# Design review: a minibinder for L-serine ammonia-lyase

The target is L-serine ammonia-lyase from Enterobacterales.

Target sequence: MISAFDIFKIGIGPSSSHTVGPMNAGKCFIDRLAGSGDLPRTTHIKVDLYGSLSLTGKGHATDSAIMMGLAGNTPQDVNIDSIPAFIQEVAHSSRLPVAGGAHVVDFPVADSILFHTETLARHENGMCITAWNGQMPLLHKTYYSIGGGFIVEEERLWPVARRRKIGAL

Starting binder: DEEYFEEMLEEFAAMEKRLKELLEKIERDDDLSAEEKARLKRQILEELREIAEARKAVRGMMEESRKERRRRRRRS

Backbone model:
Amino acid sequence: MISAFDIFKIGIGPSSSHTVGPMNAGKCFIDRLAGSGDLPRTTHIKVDLYGSLSLTGKGHATDSAIMMGLAGNTPQDVNIDSIPAFIQEVAHSSRLPVAGGAHVVDFPVADSILFHTETLARHENGMCITAWNGQMPLLHKTYYSIGGGFIVEEERLWPVARRRKIGAL
Amino acid sequence: DEEYFEEMLEEFAAMEKRLKELLEKIERDDDLSAEEKARLKRQILEELREIAEARKAVRGMMEESRKERRRRRRRS
Repeated sequence: MISAFDIFKIGIGPSSSHTVGPMNAGKCFIDRLAGSGDLPRTTHIKVDLYGSLSLTGKGHATDSAIMMGLAGNTPQDVNIDSIPAFIQEVAHSSRLPVAGGAHVVDFPVADSILFHTETLARHENGMCITAWNGQMPLLHKTYYSIGGGFIVEEERLWPVARRRKIGAL
Repeated sequence: DEEYFEEMLEEFAAMEKRLKELLEKIERDDDLSAEEKARLKRQILEELREIAEARKAVRGMMEESRKERRRRRRRS
């Protein structure tokens, strides 16, 4: 007997570019933040969605997926039944447990996930995640959700030519 | 990074292989109704299409990276 469970075990879900990819980006980001040693001093996190992720994100629960990834979940391991209650509590408290509960950040959802109409240069499904200590940025990453739940980090792409200083030619 | 993209291409191939094997299992299954088979096949085909889009994006990124490295060597 073949079941939907077999499909989910390969890490691919129905809306993978708008849910699975963003969850993987959130997980990748929070792991990087923890690995750098900056997690305990992080006061808040901001997410900026661009292009197709921004235009269709609310209809595909992209914001919920990113929060679950920041919380330390992977698409393969997340307890799907726990998602509604977790998201509701974040919305109520404006506090997001991150990295499996190792730390809690301020996360007023309307101010922490912003939707932009422009598209980033490298792909239509772009997002930025930034961790802060007050006004000091601790980590800033750009991710592209390229399909099938896969993400690409901006820093892994070709470098952008250095912008010339004004008046220097 | 070339190695980074080559690892992704290997993951795409592995996932495609698993999805194609699952599609064959669905075709041969005697207990599934025609409606159930059609529904599962649509899900698998959609995932295969998303992987094809991801592969196309990665190959495009690799080609742009190679072109940029060639431009830098000529300038230096």

Every structure here is a computed model of target and binder together, and every binding outcome is a prediction from such models, not a measurement.

## The two ends of the interface and the glycine-rich center

The first variant swaps the binder's serine 65 to phenylalanine, on helix 2, where the serine only grazes the target's Trp158. The predicted call: no difference from the starting binder, which remains the working design. Phe65 merely brushes target Leu157, so the ring probably buries little surface. Elsewhere, binder Tyr4 gains a hydrogen bond to the backbone of target Glu153, while binder Met8 and Leu22 lose their packing against target Phe150 and Ile2, respectively.

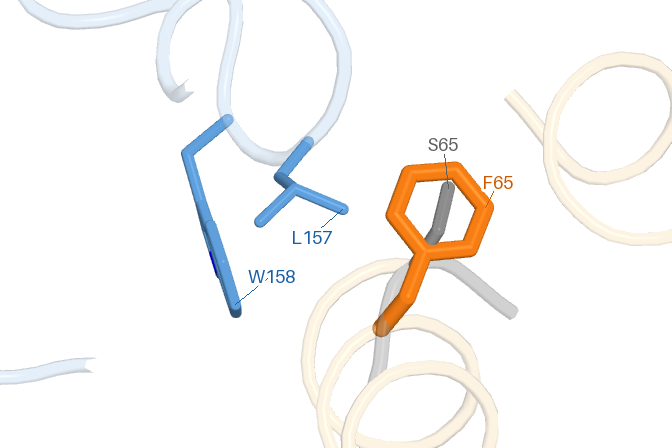
Serine 65 to phenylalanine, with the old side chain in gray, the new one in orange, and target Leu157 and Trp158 in blue. In every panel, a dashed line is a polar contact in that particular model; the discussion ignores those that don't recur across predictions.

The next variant combines leucine 19 to alanine, lysine 25 to serine, isoleucine 44 to serine and alanine 54 to phenylalanine. On the target, the first of these residues skims Ile10, the second rests on Ile2, the third on Ile7, and the fourth on Ile146 and Gly147. Once these swaps are introduced, the design is predicted to become a far weaker binder, and no reliable bound arrangement emerges. Three swaps trim nonpolar surface while the fourth puts a ring where a methyl group fits closely. Either change could be responsible.

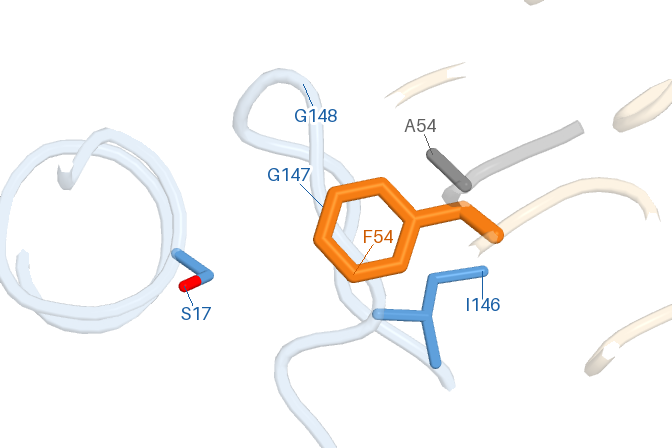
Alanine 54 to phenylalanine, with target Ser17, Ile146, Gly147 and Gly148.

Leucine 19 to tyrosine comes with glutamate 50 to histidine, valine 58 to isoleucine and arginine 72 to isoleucine. Binder Glu50 hydrogen-bonds to target Ser16 and the backbones of Ser17 and Gly148, and binder Arg72 lies against target Pro159. Binder Leu19 and Val58 lightly touch target Ile10 and Ile146, respectively. The four together: a much worse binder, by prediction. The model cannot place it with confidence. A carboxylate suits hydroxyl and backbone amide donors, so losing Glu50 is a plausible cause, though its effect is not isolated.

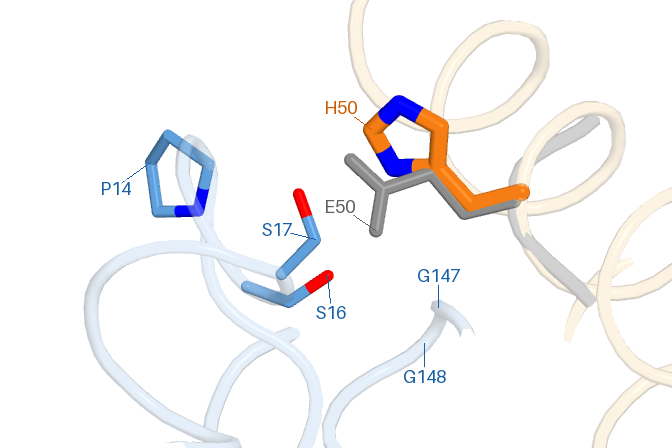
Glutamate 50 to histidine, with the variant laid onto the earlier design's pose, beside target Pro14, Ser16, Ser17, Gly147 and Gly148.

Arginine 72 to leucine, alone, replaces the side chain that meets target Pro159 near the end of helix 2. There is reason to expect that this swap makes binding neither stronger nor weaker. Leu72 finds no lasting contact, which suggests that the arginine's packing contributes little. The working design is unchanged.

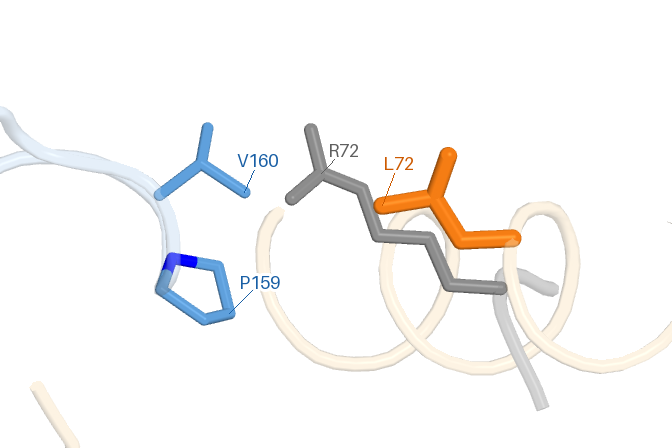
Arginine 72 to leucine, with target Pro159 and Val160.

Another variant joins methionine 15 to phenylalanine, leucine 22 to glutamate, isoleucine 26 to leucine and isoleucine 51 to lysine. Binder Met15 sits against target Phe150, binder Leu22 and Ile26 both meet target Ile2, and binder Ile51 has no consistent target partner. With these swaps in place, the target is predicted to be engaged far worse than by the working design. No dependable complex is modelled. Two new charges at nonpolar positions may disturb the interface or the packing between the binder's helices.

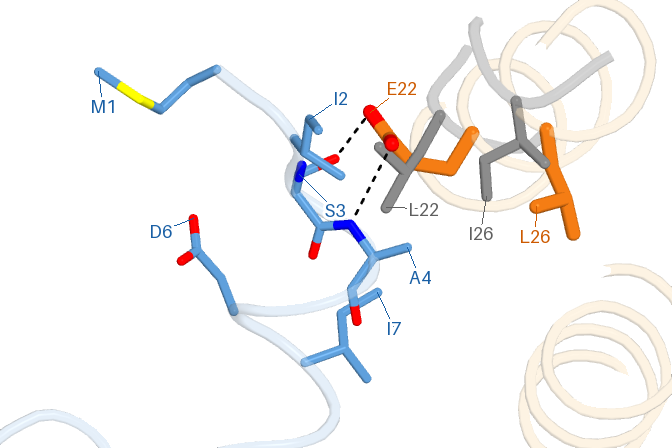
Leucine 22 to glutamate and isoleucine 26 to leucine, with target residues including Ile2, Ala4, Asp6 and Ile7.

Isoleucine 26 to valine shortens a helix 1 side chain that leans on target Ile2. The computed call: no difference. Val26 no longer holds a contact with the target, so this one appears dispensable here. The working design keeps isoleucine.

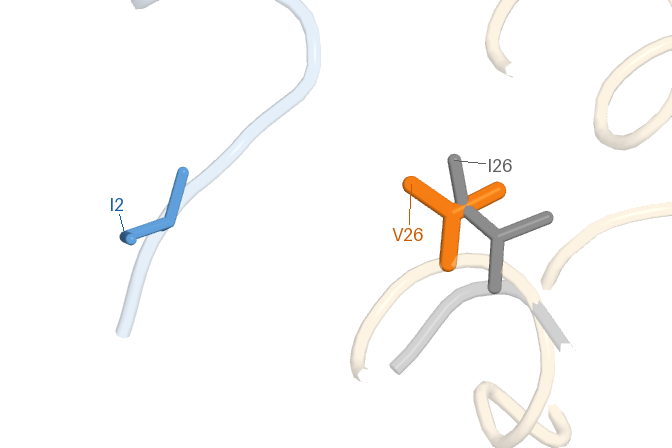
Isoleucine 26 to valine, with target Ile2.

Leucine 19 to asparagine and leucine 22 to glutamate are tried with glutamate 53 to aspartate and glutamate 64 to lysine. Binder Leu22 rests on target Ile2, while binder Leu19, Glu53 and Glu64 only graze target Ile10, Ile146 and Trp158, respectively. Once the set is introduced, predicted binding becomes far weaker, with no trustworthy placement on the target. Making both leucines polar may spoil the face that helix 1 presents to the target's isoleucines, but the other swaps cannot be excluded.

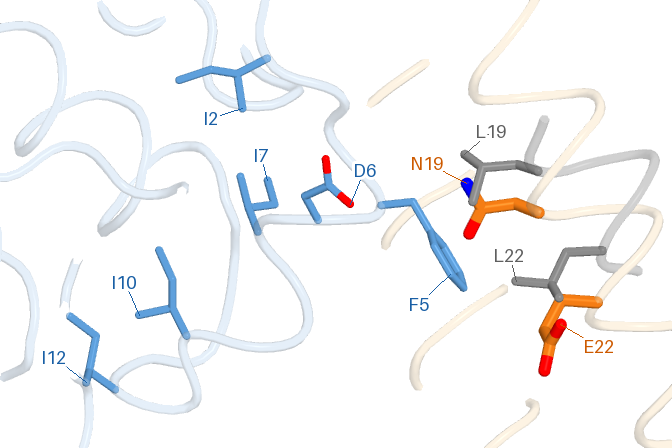
Leucine 22 to glutamate and leucine 19 to asparagine, with target residues including Ile2, Asp6, Ile7 and Ile10.

## Nonpolar surfaces around target Phe150, Ile7 and Leu157

Phenylalanine 12 to tyrosine adds a hydroxyl to a helix 1 ring that lies against target Phe150. Tyrosine at this position: a worse binder in the prediction. Its bound position is too uncertain for contacts to be read. The hydroxyl may be too bulky here, or may be buried without a hydrogen-bond partner.

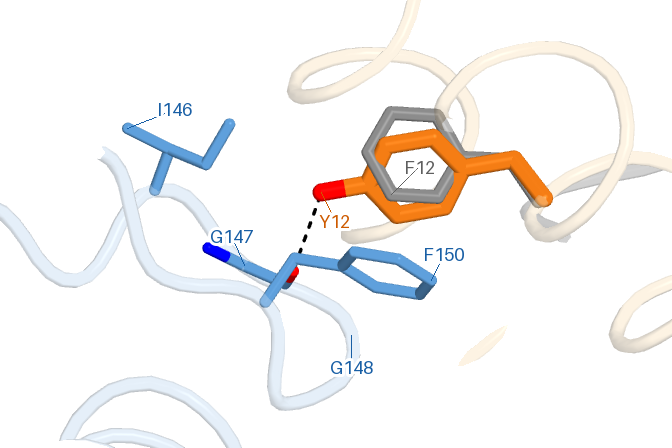
Phenylalanine 12 to tyrosine, with target Ile146, Gly147, Gly148 and Phe150.

Leucine 40 to methionine alters a helix 2 residue that just reaches target Ala4 and Ile7. The expectation is that this swap makes binding neither stronger nor weaker. Met40 packs against target Phe8, and the binder shifts, bringing its Met15, Leu19 and Leu22 onto target Ile2, Ile7 and Ala4, respectively. Binder Met8, Leu22 and Ile44 meanwhile lose their packing with target Phe150, Ile2 and Ile7. Gains and losses seem to cancel, and the starting binder is still the working design.

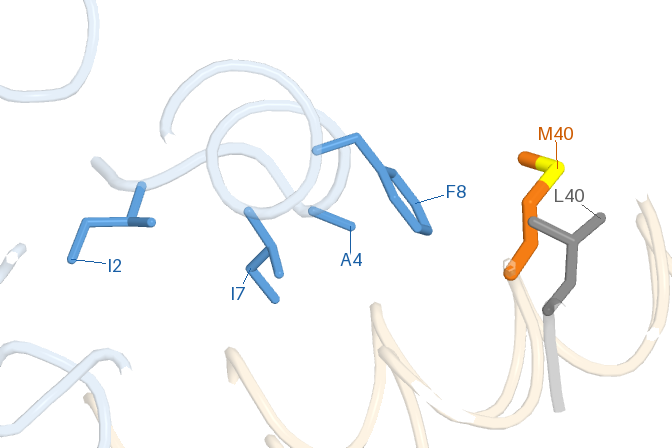
Leucine 40 to methionine, with target Ile2, Ala4, Ile7 and Phe8.

Methionine 61 to phenylalanine changes the helix 2 residue seated on target Val152 and Leu157. With phenylalanine in place, the target is predicted to be engaged better than by the working design. Phe61 keeps target Leu157 and reaches Arg122 and Ile146. A broad, rigid ring probably fills this largely nonpolar site better than a flexible chain does. The swap joins the working design.

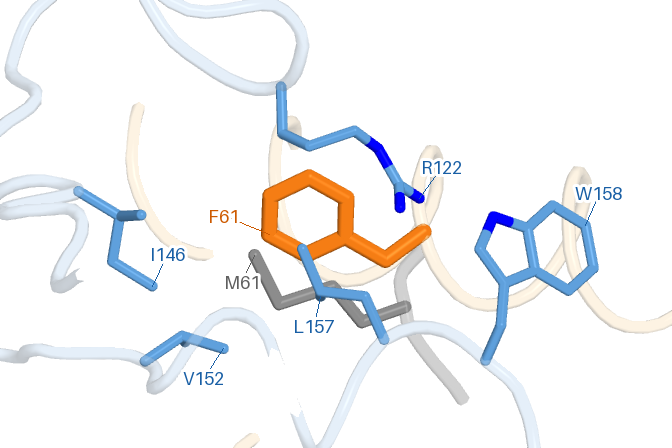
Methionine 61 to phenylalanine, with target Arg122, Ile146, Val152, Leu157 and Trp158.

Phenylalanine 12 to isoleucine puts a branched aliphatic side chain in place of the ring touching target Phe150. The predicted call: better. Ile12 retains that contact, and the binder settles into a shifted position, with its Ile51 also against target Phe150 and its Ile26 against target Ile2. Taken with the tyrosine result, this suggests that a compact, nonpolar residue lets the helices seat more favorably. Ile12 is carried forward with Phe61.

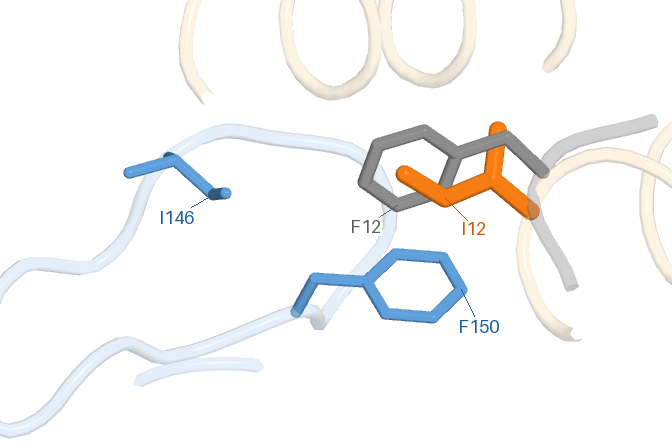
Phenylalanine 12 to isoleucine, with target Ile146 and Phe150.

## The target's stretch from Phe150 to Val160

Arginine 72 to leucine is tried again, now in a working design where the arginine has no persistent target contact. Once leucine is introduced, the design is modelled as neither a tighter nor a weaker binder. Leu72 only skims target Val160, probably too lightly to matter, and is not kept.

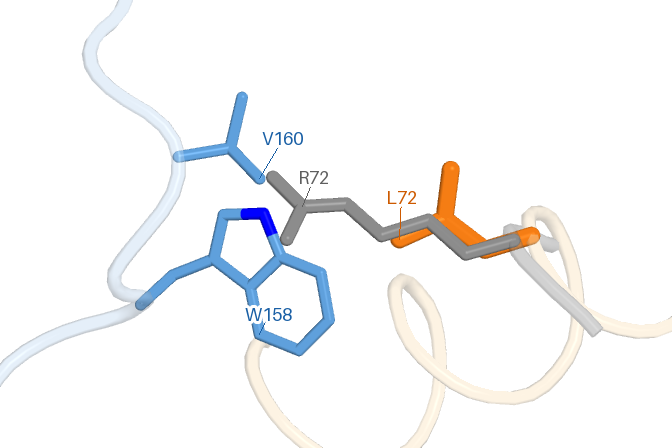
Arginine 72 to leucine, with target Trp158 and Val160.

Glutamate 11 to glutamine removes the charge from a helix 1 residue lying along target Phe150. Glutamine here: no change in predicted binding. Gln11 packs against the same ring, suggesting that the contact relies on the methylene groups both residues share. The working design stays as it is.

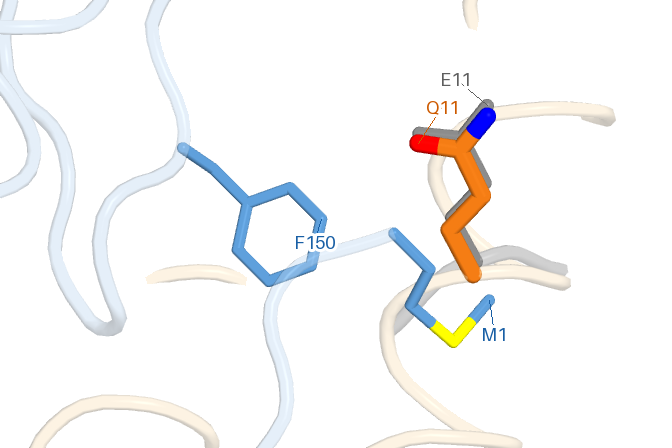
Glutamate 11 to glutamine, with target Met1 and Phe150.

The following variant combines methionine 8 to leucine, glutamate 11 to glutamine, serine 65 to phenylalanine and arginine 72 to leucine. Binder Met8 meets target Phe150 and Val152, binder Glu11 meets the same Phe150, and binder Ser65 and Arg72 have no stable target partners. There is reason to expect that these swaps make binding stronger, and all four enter the working design.

Phe65 now covers target Trp158 and Pro159, and binder Leu72 and Glu68 also close around that proline. Gln11 stays on target Phe150, while Leu8 only brushes target Phe150, Ile151 and Val152. Binder Tyr4 gains packing with target Val152 and a hydrogen bond to the Glu153 backbone, though binder Glu50 loses a hydrogen bond to target Ser17.

Nonpolar burial around the proline is a plausible explanation, but no single swap can take the credit. Three were neutral alone, Phe65 in an earlier background, and Leu8 has no separate test.

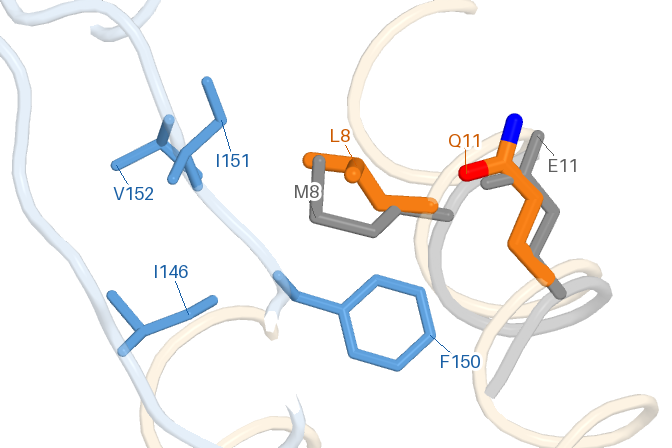
Methionine 8 to leucine and glutamate 11 to glutamine, with target Ile146, Phe150, Ile151 and Val152.

Tyrosine 4 to lysine replaces a residue early in helix 1 that rests on target Val152 and Arg156 and hydrogen-bonds to the Glu153 backbone. With lysine in place, the target is expected to be engaged worse than by the working design. Lys4 packs against target Leu157 but brings a positive charge close to Arg156. Binder Phe5, Leu8 and Phe61 gain packing with target Trp158, Phe150 and His123, respectively, while binder Gln11, Phe61 and Glu68 lose it with target Phe150, Leu157 and Trp158. Repulsion and the loss of the tyrosine's contacts likely outweigh the gains, and Tyr4 stays.

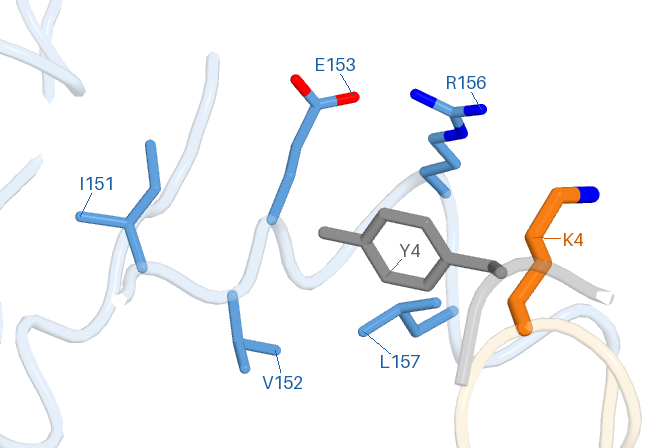
Tyrosine 4 to lysine, with target Ile151, Val152, Glu153, Arg156 and Leu157.

Arginine 69 to glutamate reverses the charge of a helix 2 residue in glancing contact with target Pro159. The computed call: no difference. Glu69 packs against the proline, and binder Asp1 gains a backbone-to-backbone hydrogen bond with target Arg156. These added contacts do not explain the flat result, and the swap is not adopted.

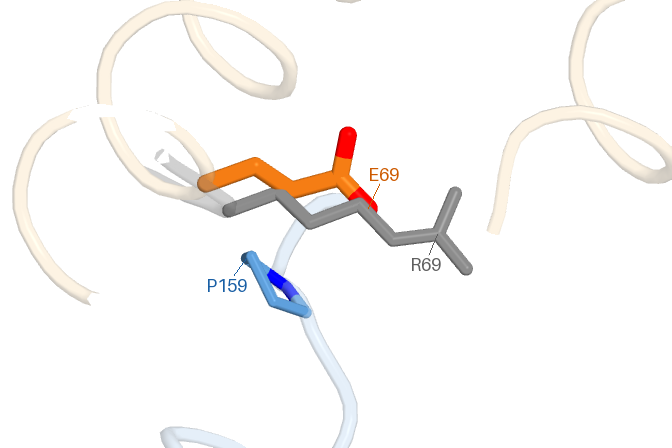
Arginine 69 to glutamate, with target Pro159.

## The interface as a whole

The best design overall carries methionine 8 to leucine, glutamate 11 to glutamine, phenylalanine 12 to isoleucine, methionine 61 to phenylalanine, serine 65 to phenylalanine and arginine 72 to leucine. It is predicted to bind far better than the starting binder, and its interface is modelled with confidence.

Final binder: DEEYFEELLEQIAAMEKRLKELLEKIERDDDLSAEEKARLKRQILEELREIAEARKAVRGFMEEFRKERRRLRRRS

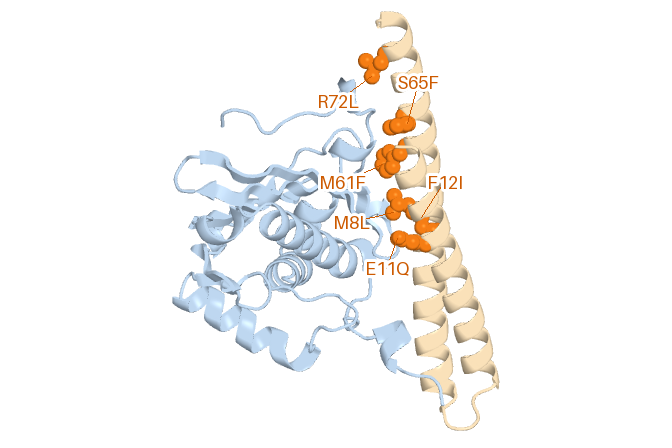
The whole final complex, with the target in pale blue, the binder in pale orange, and side chains that differ from the start as orange spheres.

The predictions favor a binder that covers the target's nonpolar residues from Ile146 to Pro159 with side chains sized to each site. The clearest evidence supports phenylalanine at binder position 61, which ends up against target Arg122, Ile146, Val152 and Leu157, and compact isoleucine at position 12, which shares target Phe150 with binder Gln11, Met15 and Ile51. Tyrosine at position 4 supplies both a ring and a hydrogen bond. Binder Phe65 and Leu72, around target Pro159, are favored only as part of a combination.

At the center, the favored model keeps small binder residues, Ala54 and Ala57, against target Ile146. Binder Glu47 and Glu50 hydrogen-bond to target Ser16, and in the final complex Glu50 also reaches the backbones of target Ser17 and Gly148. None of these binder positions is tested alone.

The predictions disfavor tyrosine at binder position 12 and lysine at position 4, near target Arg156. Less certainly, because the swaps come in groups, they argue against bulk at 54, replacing Glu50, and a charge at 51. Every variant with a large predicted loss also alters binder Leu19 or Leu22, so the predictions favor keeping both leucines.